# Designing an antibody Fv against a gamma-glutamylcyclotransferase family protein

Target sequence: MHHVFVYGTLRKEQTNAHYMQSAICIADKAWTYGKLFDTNEGYPAMTYSSEEKVYGEVYEVNDDILSKLDELEEYTGNAETDLYDRITQTVYVADREIEAYVYLAQDKNMLKKVIISGDWLKYQQGK

Starting Fv sequence: VH: EVQLVESGGGLVQPGGSLRLSCAASGFERNFGAYSWVRQAPGKGPEWVANIFGGGSFTHYVDSVKGRFTISRDNAKNSLYLQMNSLRAEDTAVYYCARGRRPSSYFAYWGQGTLVTVSS VL: DIQMTQSPSSLSASVGDRVTVTCRASEFVNNNVNWYQQKPGKAPKVLIYAADTLASGVPSRFSGSGSGTDFTLTISSLQPEDFATYYCQQYFLGKITFGQGTKLEIK

Modelled complex:
């Protein structure tokens, strides 16, 4: 079993939420250190930041779901060709910390517009 | 330059089989998902199936489940649609299509190959 | 399945006119709607994705708006090359459906 932090299209009521349908939602409100960007392609991308916050959700997933998420995010472990990289990072939930996978932008050309709030859902509502 | 080229269309009797091919070239990332999208004469497009980059994850529109099989050969940059138990309502131009991400939009389309299912 | 209902089904306009095409989803689809242009004998070509984002190489006279269930494609000043059928398409929750199309004809 794995923990995955989701901040974009995999979140509840977002484009790809159905991939999480059989996963266990551990936290509805979580955050991690990072900087959030709009890719201008209908989805966000995140980079690491020690000062800024990205908001999202944490799910527990089995190997089959994780494998499908890796293909959705075009992660193979090859930095030259991957769209996203998958790393392990501390995620903060109210009264605890969780080590979770996070998908970070691998292609810097994805980073079009900073999302100051760090929250994809709030950003879309204010558009 | 990106190209998608479909082949294998033709006339087939109801209950018959046909295999479509799509040759892909010029994509920066080869681990992308592909779709088949069909368009019956005088109708709007209909998404048929997709396959993820590794080839293990496939999805189908309900009307073709159990009859159609999507597959890919990453070494040849090729996509296939095996169509069995064909019906008149499967008559359409079949397009191979790809977006920049799975399940969002289709930025790249082939020219299509016509499949006619008729007695 | 989520159904996409386009209106009008056809429309006639003159070069230079402002043209509006609408698309209504049967359920909430967020902003997950694309617009395509299709000319006879050709594959569809994406114009707009994520409701309002202009695709690369598409003229700025095309624009999109909407969220939830109601979406609009606008051509601010119609050109002769804009004769085509226009389709909306939703992609919410992995369910891909297209509208039946709006045929745009010149007067």
């Amino acid at each position: 079993m794995h923990h995955v932090f989701v901040y974009g299209t995999l979140r509840k009521e977002q484009t790809n939420a159905h991939y999480m349908q059989s996963a266990i939602c551990i936290a509805d409100k979580a955050w991690t250190y990072g900087k959030l960007f709009d890719t201008n392609e209908g989805y966000p991308a995140m980079t690491y930041s020690s000062e800024e916050k990205v908001y999202g959700e944490v799910y527990e997933v089995n190997d089959d779901i994780l494998s499908k998420l890796d293909e959705l995010e075009e992660y193979t472990g090859n930095a030259e060709t991957d769209l996203y990289d998958r790393i392990t990072q501390t995620v903060y939930v109210a009264d605890r910390e969780i080590e979770a996978y996070v998908y970070l932008a691998q292609d810097k050309n994805m980073l079009k517009k900073v999302i100051i709030s760090g929250d994809w859902l709030k950003y879309q509502q204010g558009k | 330059e990106v190209q998608l080229v479909e082949s294998g269309g033709g006339l087939v009797q109801p209950g018959g089989s046909l295999r479509l091919s799509c040759a892909a070239s010029g994509f920066e990332r080869n681990f992308g998902a592909y779709s088949w999208v069909r368009q019956a004469p005088g109708k709007g497009p209909e998404w048929v199936a997709n396959i993820f980059g590794g080839g293990s994850f496939t999805h189908y529109v309900d009307s073709v489940k159990g009859r159609f099989t999507i597959s890919r050969d990453n070494a040849k940059n090729s996509l296939y649609l095996q169509m069995n138990s064909l019906r008149a309502e499967d008559t359409a131009v079949y397009y191979c299509a790809r977006g920049r991400r799975p399940s969002s939009y289709f930025a790249y389309w082939g020219q299509g190959t016509l499949v006619t299912v008729s007695s | 399945d989520i159904q996409m209902t386009q209106s009008p089904s056809s429309l006639s306009a003159s070069v230079g006119d402002r043209v509006t095409v609408t698309c209504r989803a049967s359920e909430f689809v967020n902003n997950n709607v694309n617009w395509y242009q299709q000319k006879p004998g050709k594959a569809p070509k994406v114009l707009i994705y994520a409701a309002d984002t202009l695709a690369s190489g598409v003229p700025s006279r095309f624009s999109g708006s909407g969220s939830g269930t109601d979406f609009t494609l606008t051509i601010s000043s119609l050109q002769p090359e804009d004769f085509a059928t226009y389709y909306c398409q939703q992609y919410f929750l992995g369910k891909i459906t297209f509208g039946q199309g709006t045929k745009l004809e010149i007067k």

Binder residues carry the prefix H: (heavy chain) or L: (light chain), and target residues have none. Numbering is sequential along each chain and follows no antibody scheme.

The site on this gamma-glutamylcyclotransferase family protein is rich in acidic residues. The heavy chain meets the helix bearing E71, L72 and E73, along with loop residues including E41, E74 and D107. The light chain lies mainly against the stretch from E13 to A17.

All structures and outcomes here are computed predictions, not measurements.

## Trial 1: G to V at position H:55

The modelled interface deteriorates sharply with this CDR-H2 substitution. H:G55 only grazes E71, and the variant has no reliable pose from which to read contacts. Glycine allows backbone angles that branched valine disfavors, so the cost may lie in loop shape.

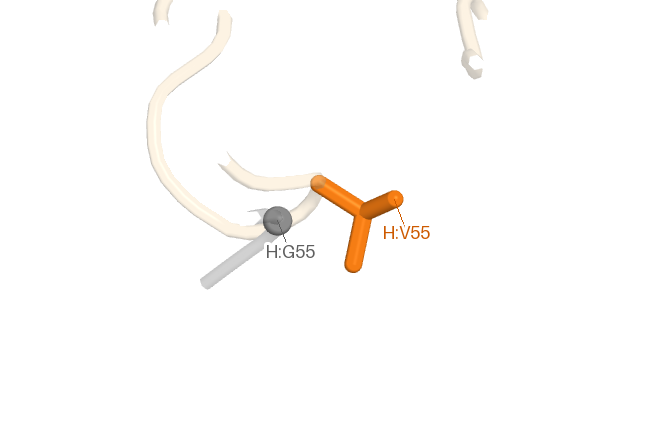
G to V at position H:55, with the old side chain gray and the new one orange; target residues, blue in close-ups, are too distant to be drawn here. Only one of the repeated predictions is pictured each time, with dashes for its possible hydrogen bonds; the discussion ignores those that don't recur across predictions.

## Trial 2: G to L at position H:54

The predicted effect is strongly negative. H:G54 hydrogen-bonds to E71 through its backbone, whereas the leucine variant cannot be placed with confidence. A bulky side chain may crowd the helix or bend the loop away from that bond.

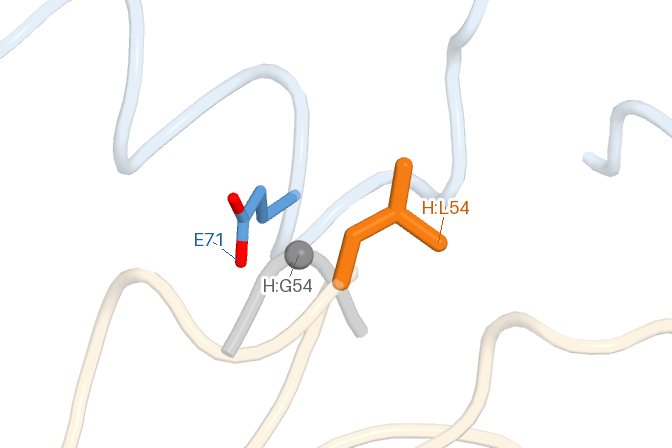
G to L at position H:54 beside E71, with the variant laid onto the earlier design's pose.

## Trial 3: R to Y at position H:100

With tyrosine here, the modelled interface deteriorates greatly. H:R100, in CDR-H3, rests against E41 and forms a salt bridge with it. The variant's pose is uncertain, but a neutral ring cannot replace that charge pairing, which plausibly explains the loss.

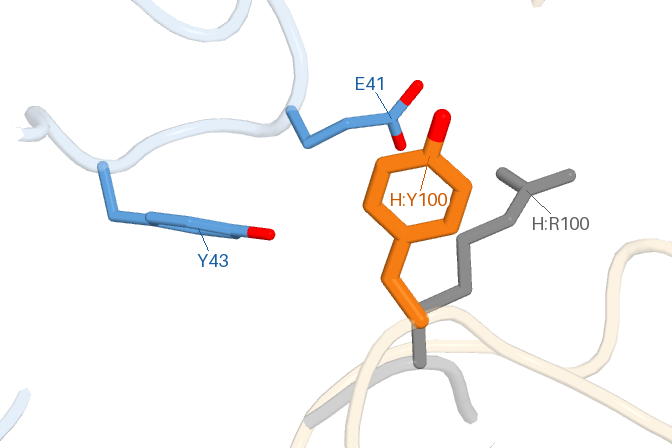
R to Y at position H:100, with E41 and Y43.

## Trial 4: R to L at position H:101

This substitution has a large negative predicted effect. H:R101 lies against Y43 and Y84, hydrogen-bonds to Y84 and forms a salt bridge with E73. Leucine can supply neither polar interaction, perhaps explaining why no dependable pose emerges. The starting design remains the running best.

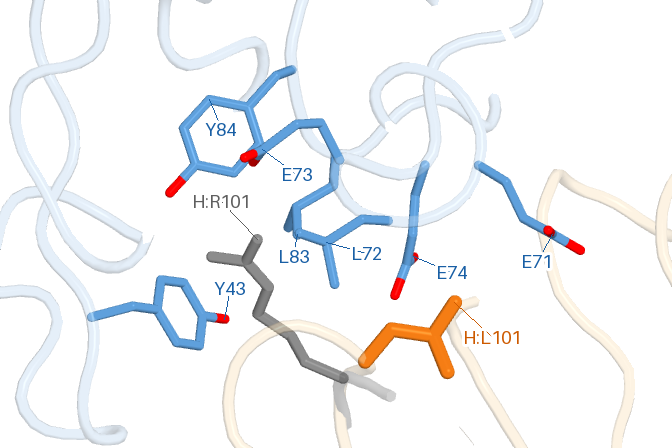
R to L at position H:101, with target residues including Y43, E73 and Y84.

## Trial 5: T to I at position L:53

The modelled interface improves, and this variant becomes the running best. In CDR-L2, threonine scarcely reaches N40, while isoleucine packs against N40 and E41. Even polar residues offer carbon surfaces, and the larger nonpolar side chain probably covers them better.

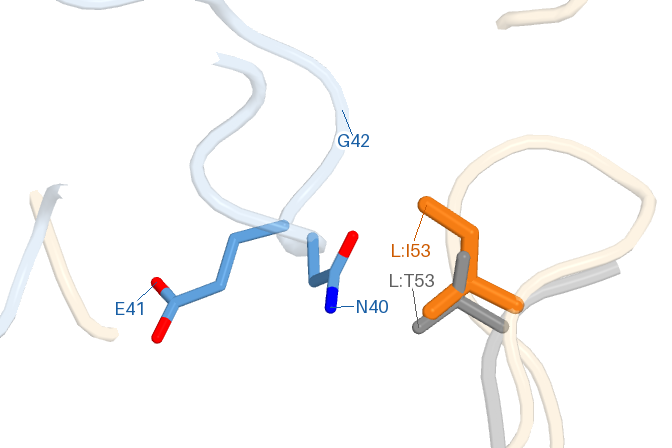
T to I at position L:53, with N40, E41 and G42.

## Trial 6: P to K at position H:102

The predicted effect is positive, so H:K102 joins L:I53 in the running best. Proline sits against L72 and E74. Lysine contacts Y43, L72 and L83, forms a salt bridge with E73 and makes a backbone hydrogen bond to E74. It seems to suit this mixed surface by combining a long hydrocarbon stem with a charged tip.

Other contacts shift too. H:R29 gains T81, H:G53 gains a backbone hydrogen bond to E71, H:R101 trades packing against Y43 for E74, and L:I53 loses E41.

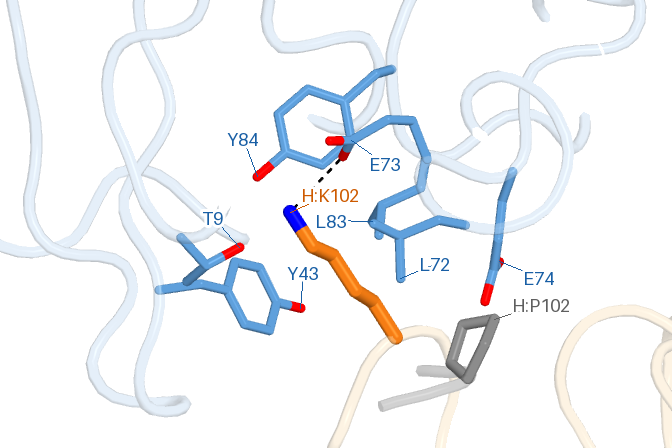
P to K at position H:102, with target residues including Y43, L72, E73, E74 and L83.

## Trial 7: F to L at position H:31

The predicted effect is about neutral, and phenylalanine stays. Its ring, in CDR-H1, touches E74 and T76, while leucine holds no consistent target contact. A visible contact can apparently contribute little.

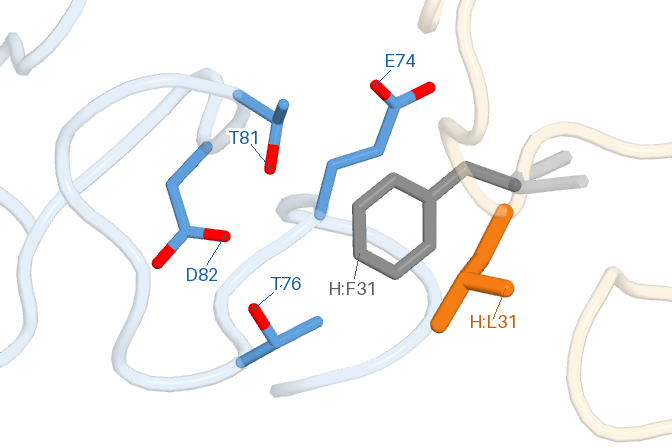
F to L at position H:31, with E74, T76, T81 and D82.

## Trial 8: F to W at position L:92

The modelled interface deteriorates markedly. Both rings lie against E13 and Q14, so the local CDR-L3 contacts do not explain the result. Farther away, H:K102 gains Y84, but H:F52 and H:F57 lose E71, and H:R101 loses its hydrogen bond to the T81 backbone. The larger ring may shift how the whole Fv sits.

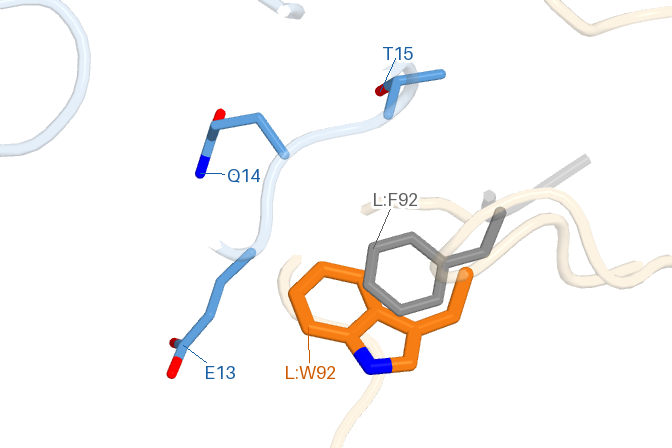
F to W at position L:92, with E13, Q14 and T15.

## Trial 9: Y to D at position L:91

Aspartate has a strongly negative predicted effect. Tyrosine packs against T15, which the shorter side chain hardly reaches. L:G94 gains a backbone hydrogen bond to H18, but H:F57 loses E71, and H:R101 loses its E74 packing and T81 bond. Lost bulk may matter, as may added negative charge near an acidic site.

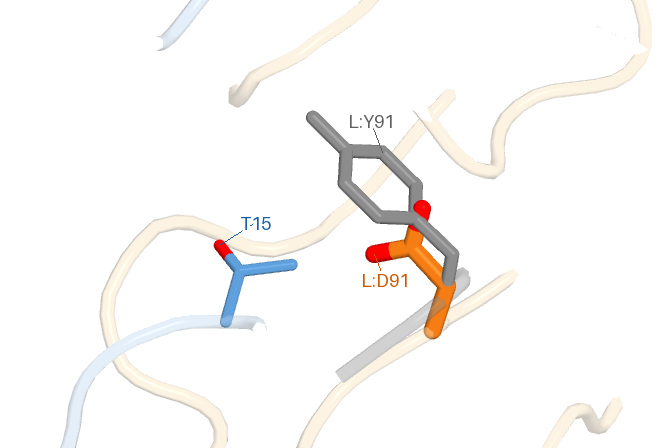
Y to D at position L:91, beside T15.

## Trial 10: Y to F at position L:91

The modelled interface deteriorates severely here too. Phenylalanine lacks only the hydroxyl and still contacts T15. Elsewhere, L:N31 gains a hydrogen bond to Q124, while H:F57 loses E71 and the hydrogen bonds from H:K102 to E74 and L:N30 to E13 disappear.

Lost ring packing therefore cannot account for both substitutions at L:91. The hydroxyl appears to matter, although no direct target contact shows why.

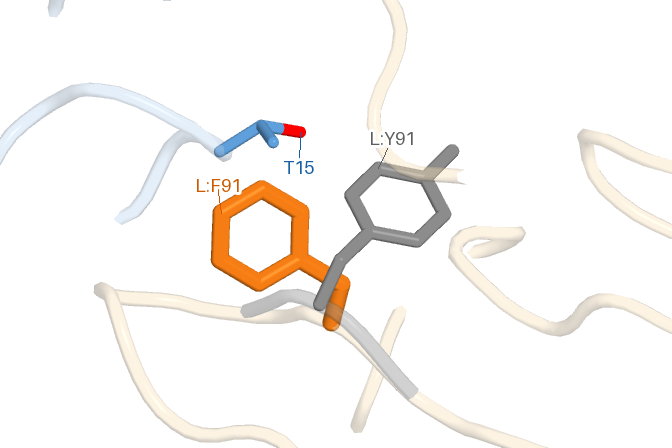
Y to F at position L:91, beside T15.

## Trial 11: R to L at position H:101

On the running best, which carries L:I53 and H:K102, the predicted effect is negative. Arginine now forms salt bridges with E74 and D107, packs against E74 and L83, and hydrogen-bonds to the T81 backbone. Leucine contacts only L72.

H:R29 and H:R100 pick up salt bridges to D107 and E74, respectively, but H:G54 loses its bond to E71, and H:K102 loses E74 and L83 while gaining a backbone bond to N16. Together with trial 4, this suggests that arginine's charged, hydrogen-bonding tip is useful even when its partners change.

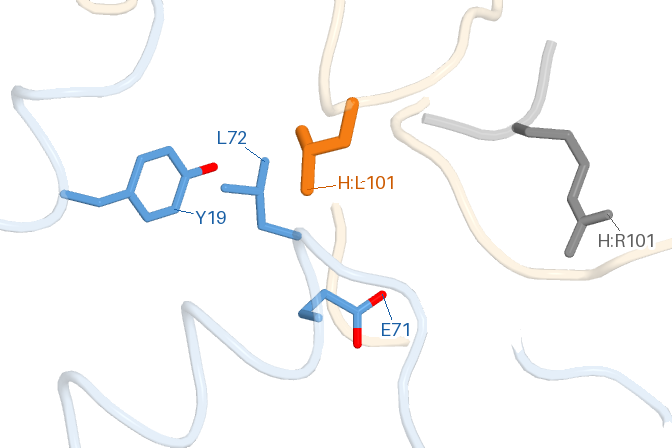
R to L at position H:101, with Y19, E71 and L72, and the old binder laid onto the new pose.

## Trial 12: F to M at position H:52

Methionine improves the modelled interface and is carried forward in the running best. Phenylalanine, which has broader contacts in the starting design, by now touches only E71. Methionine reaches Y19, E71 and L72, although H:R101 loses its packing against E74. A flexible hydrophobic chain may fit between these helical residues better than a rigid ring.

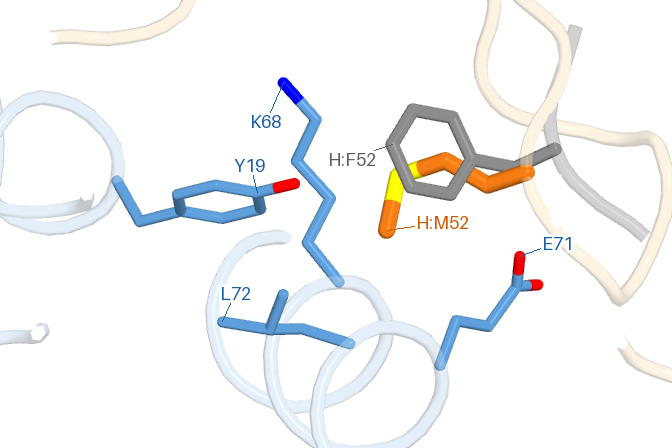
F to M at position H:52, with Y19, K68, E71 and L72.

## Trial 13: G to V at position H:55

With H:M52 in place, the predicted effect is negative. Valine exchanges glycine's marginal contact with E71 for equally faint ones with S67 and K68. Nearby, H:F57 loses S67 and E71, while E41 swaps a hydrogen bond with H:Y105 for one with L:Y49. As in trial 1, valine may distort CDR-H2 while adding little itself.

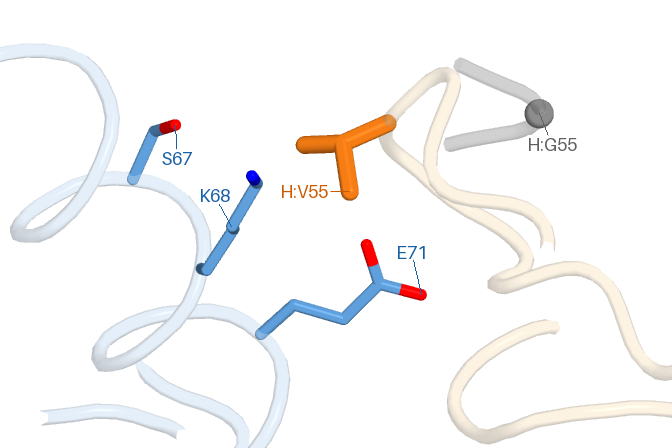
G to V at position H:55, with S67, K68 and E71, and the old binder laid onto the new pose.

## Trial 14: F to S at position H:31

The modelled interface fares about the same, leaving the running best unchanged. Serine replaces ring contacts to E71, E74 and T76 with a hydrogen bond to E74, and H:R101 gains contacts with Y43 and E74. Since leucine is also tolerated, the ring appears dispensable.

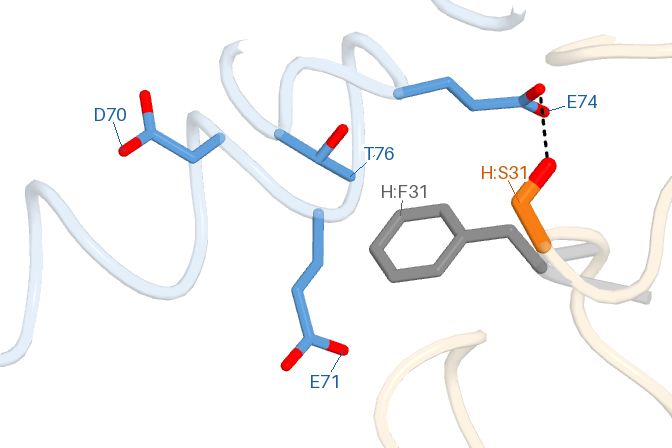
F to S at position H:31, with D70, E71, E74 and T76.

## The final design

The overall best comes from trial 12 and combines T to I at position L:53, P to K at position H:102 and F to M at position H:52. Its interface is confidently modelled and improves greatly on the start.

Final sequence: VH: EVQLVESGGGLVQPGGSLRLSCAASGFERNFGAYSWVRQAPGKGPEWVANIMGGGSFTHYVDSVKGRFTISRDNAKNSLYLQMNSLRAEDTAVYYCARGRRKSSYFAYWGQGTLVTVSS VL: DIQMTQSPSSLSASVGDRVTVTCRASEFVNNNVNWYQQKPGKAPKVLIYAADILASGVPSRFSGSGSGTDFTLTISSLQPEDFATYYCQQYFLGKITFGQGTKLEIK

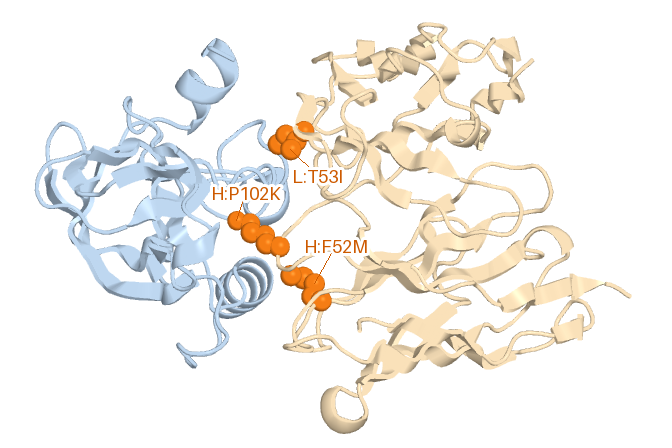
The final complex, with the target pale blue, the binder pale orange and side chains that differ from the start as orange spheres.

## What this target wants from a binder

The predictions favor long, positively charged side chains in CDR-H3: H:R100 for E41, H:R101 for E74 and D107, and H:K102 for E73. They also favor fitted nonpolar packing, with flexible H:M52 against Y19, E71 and L72, and L:I53 against N40. On the light chain, tyrosine at L:91 and phenylalanine at L:92 are preferred beside T15 and E13, even over close aromatic relatives. H:31 is permissive, accepting phenylalanine, leucine or serine.

The predictions argue against replacing H:R100 or H:R101 with uncharged residues, adding bulk at H:G54 or H:G55 beside the helix, removing the ring or hydroxyl of L:Y91, and enlarging L:F92.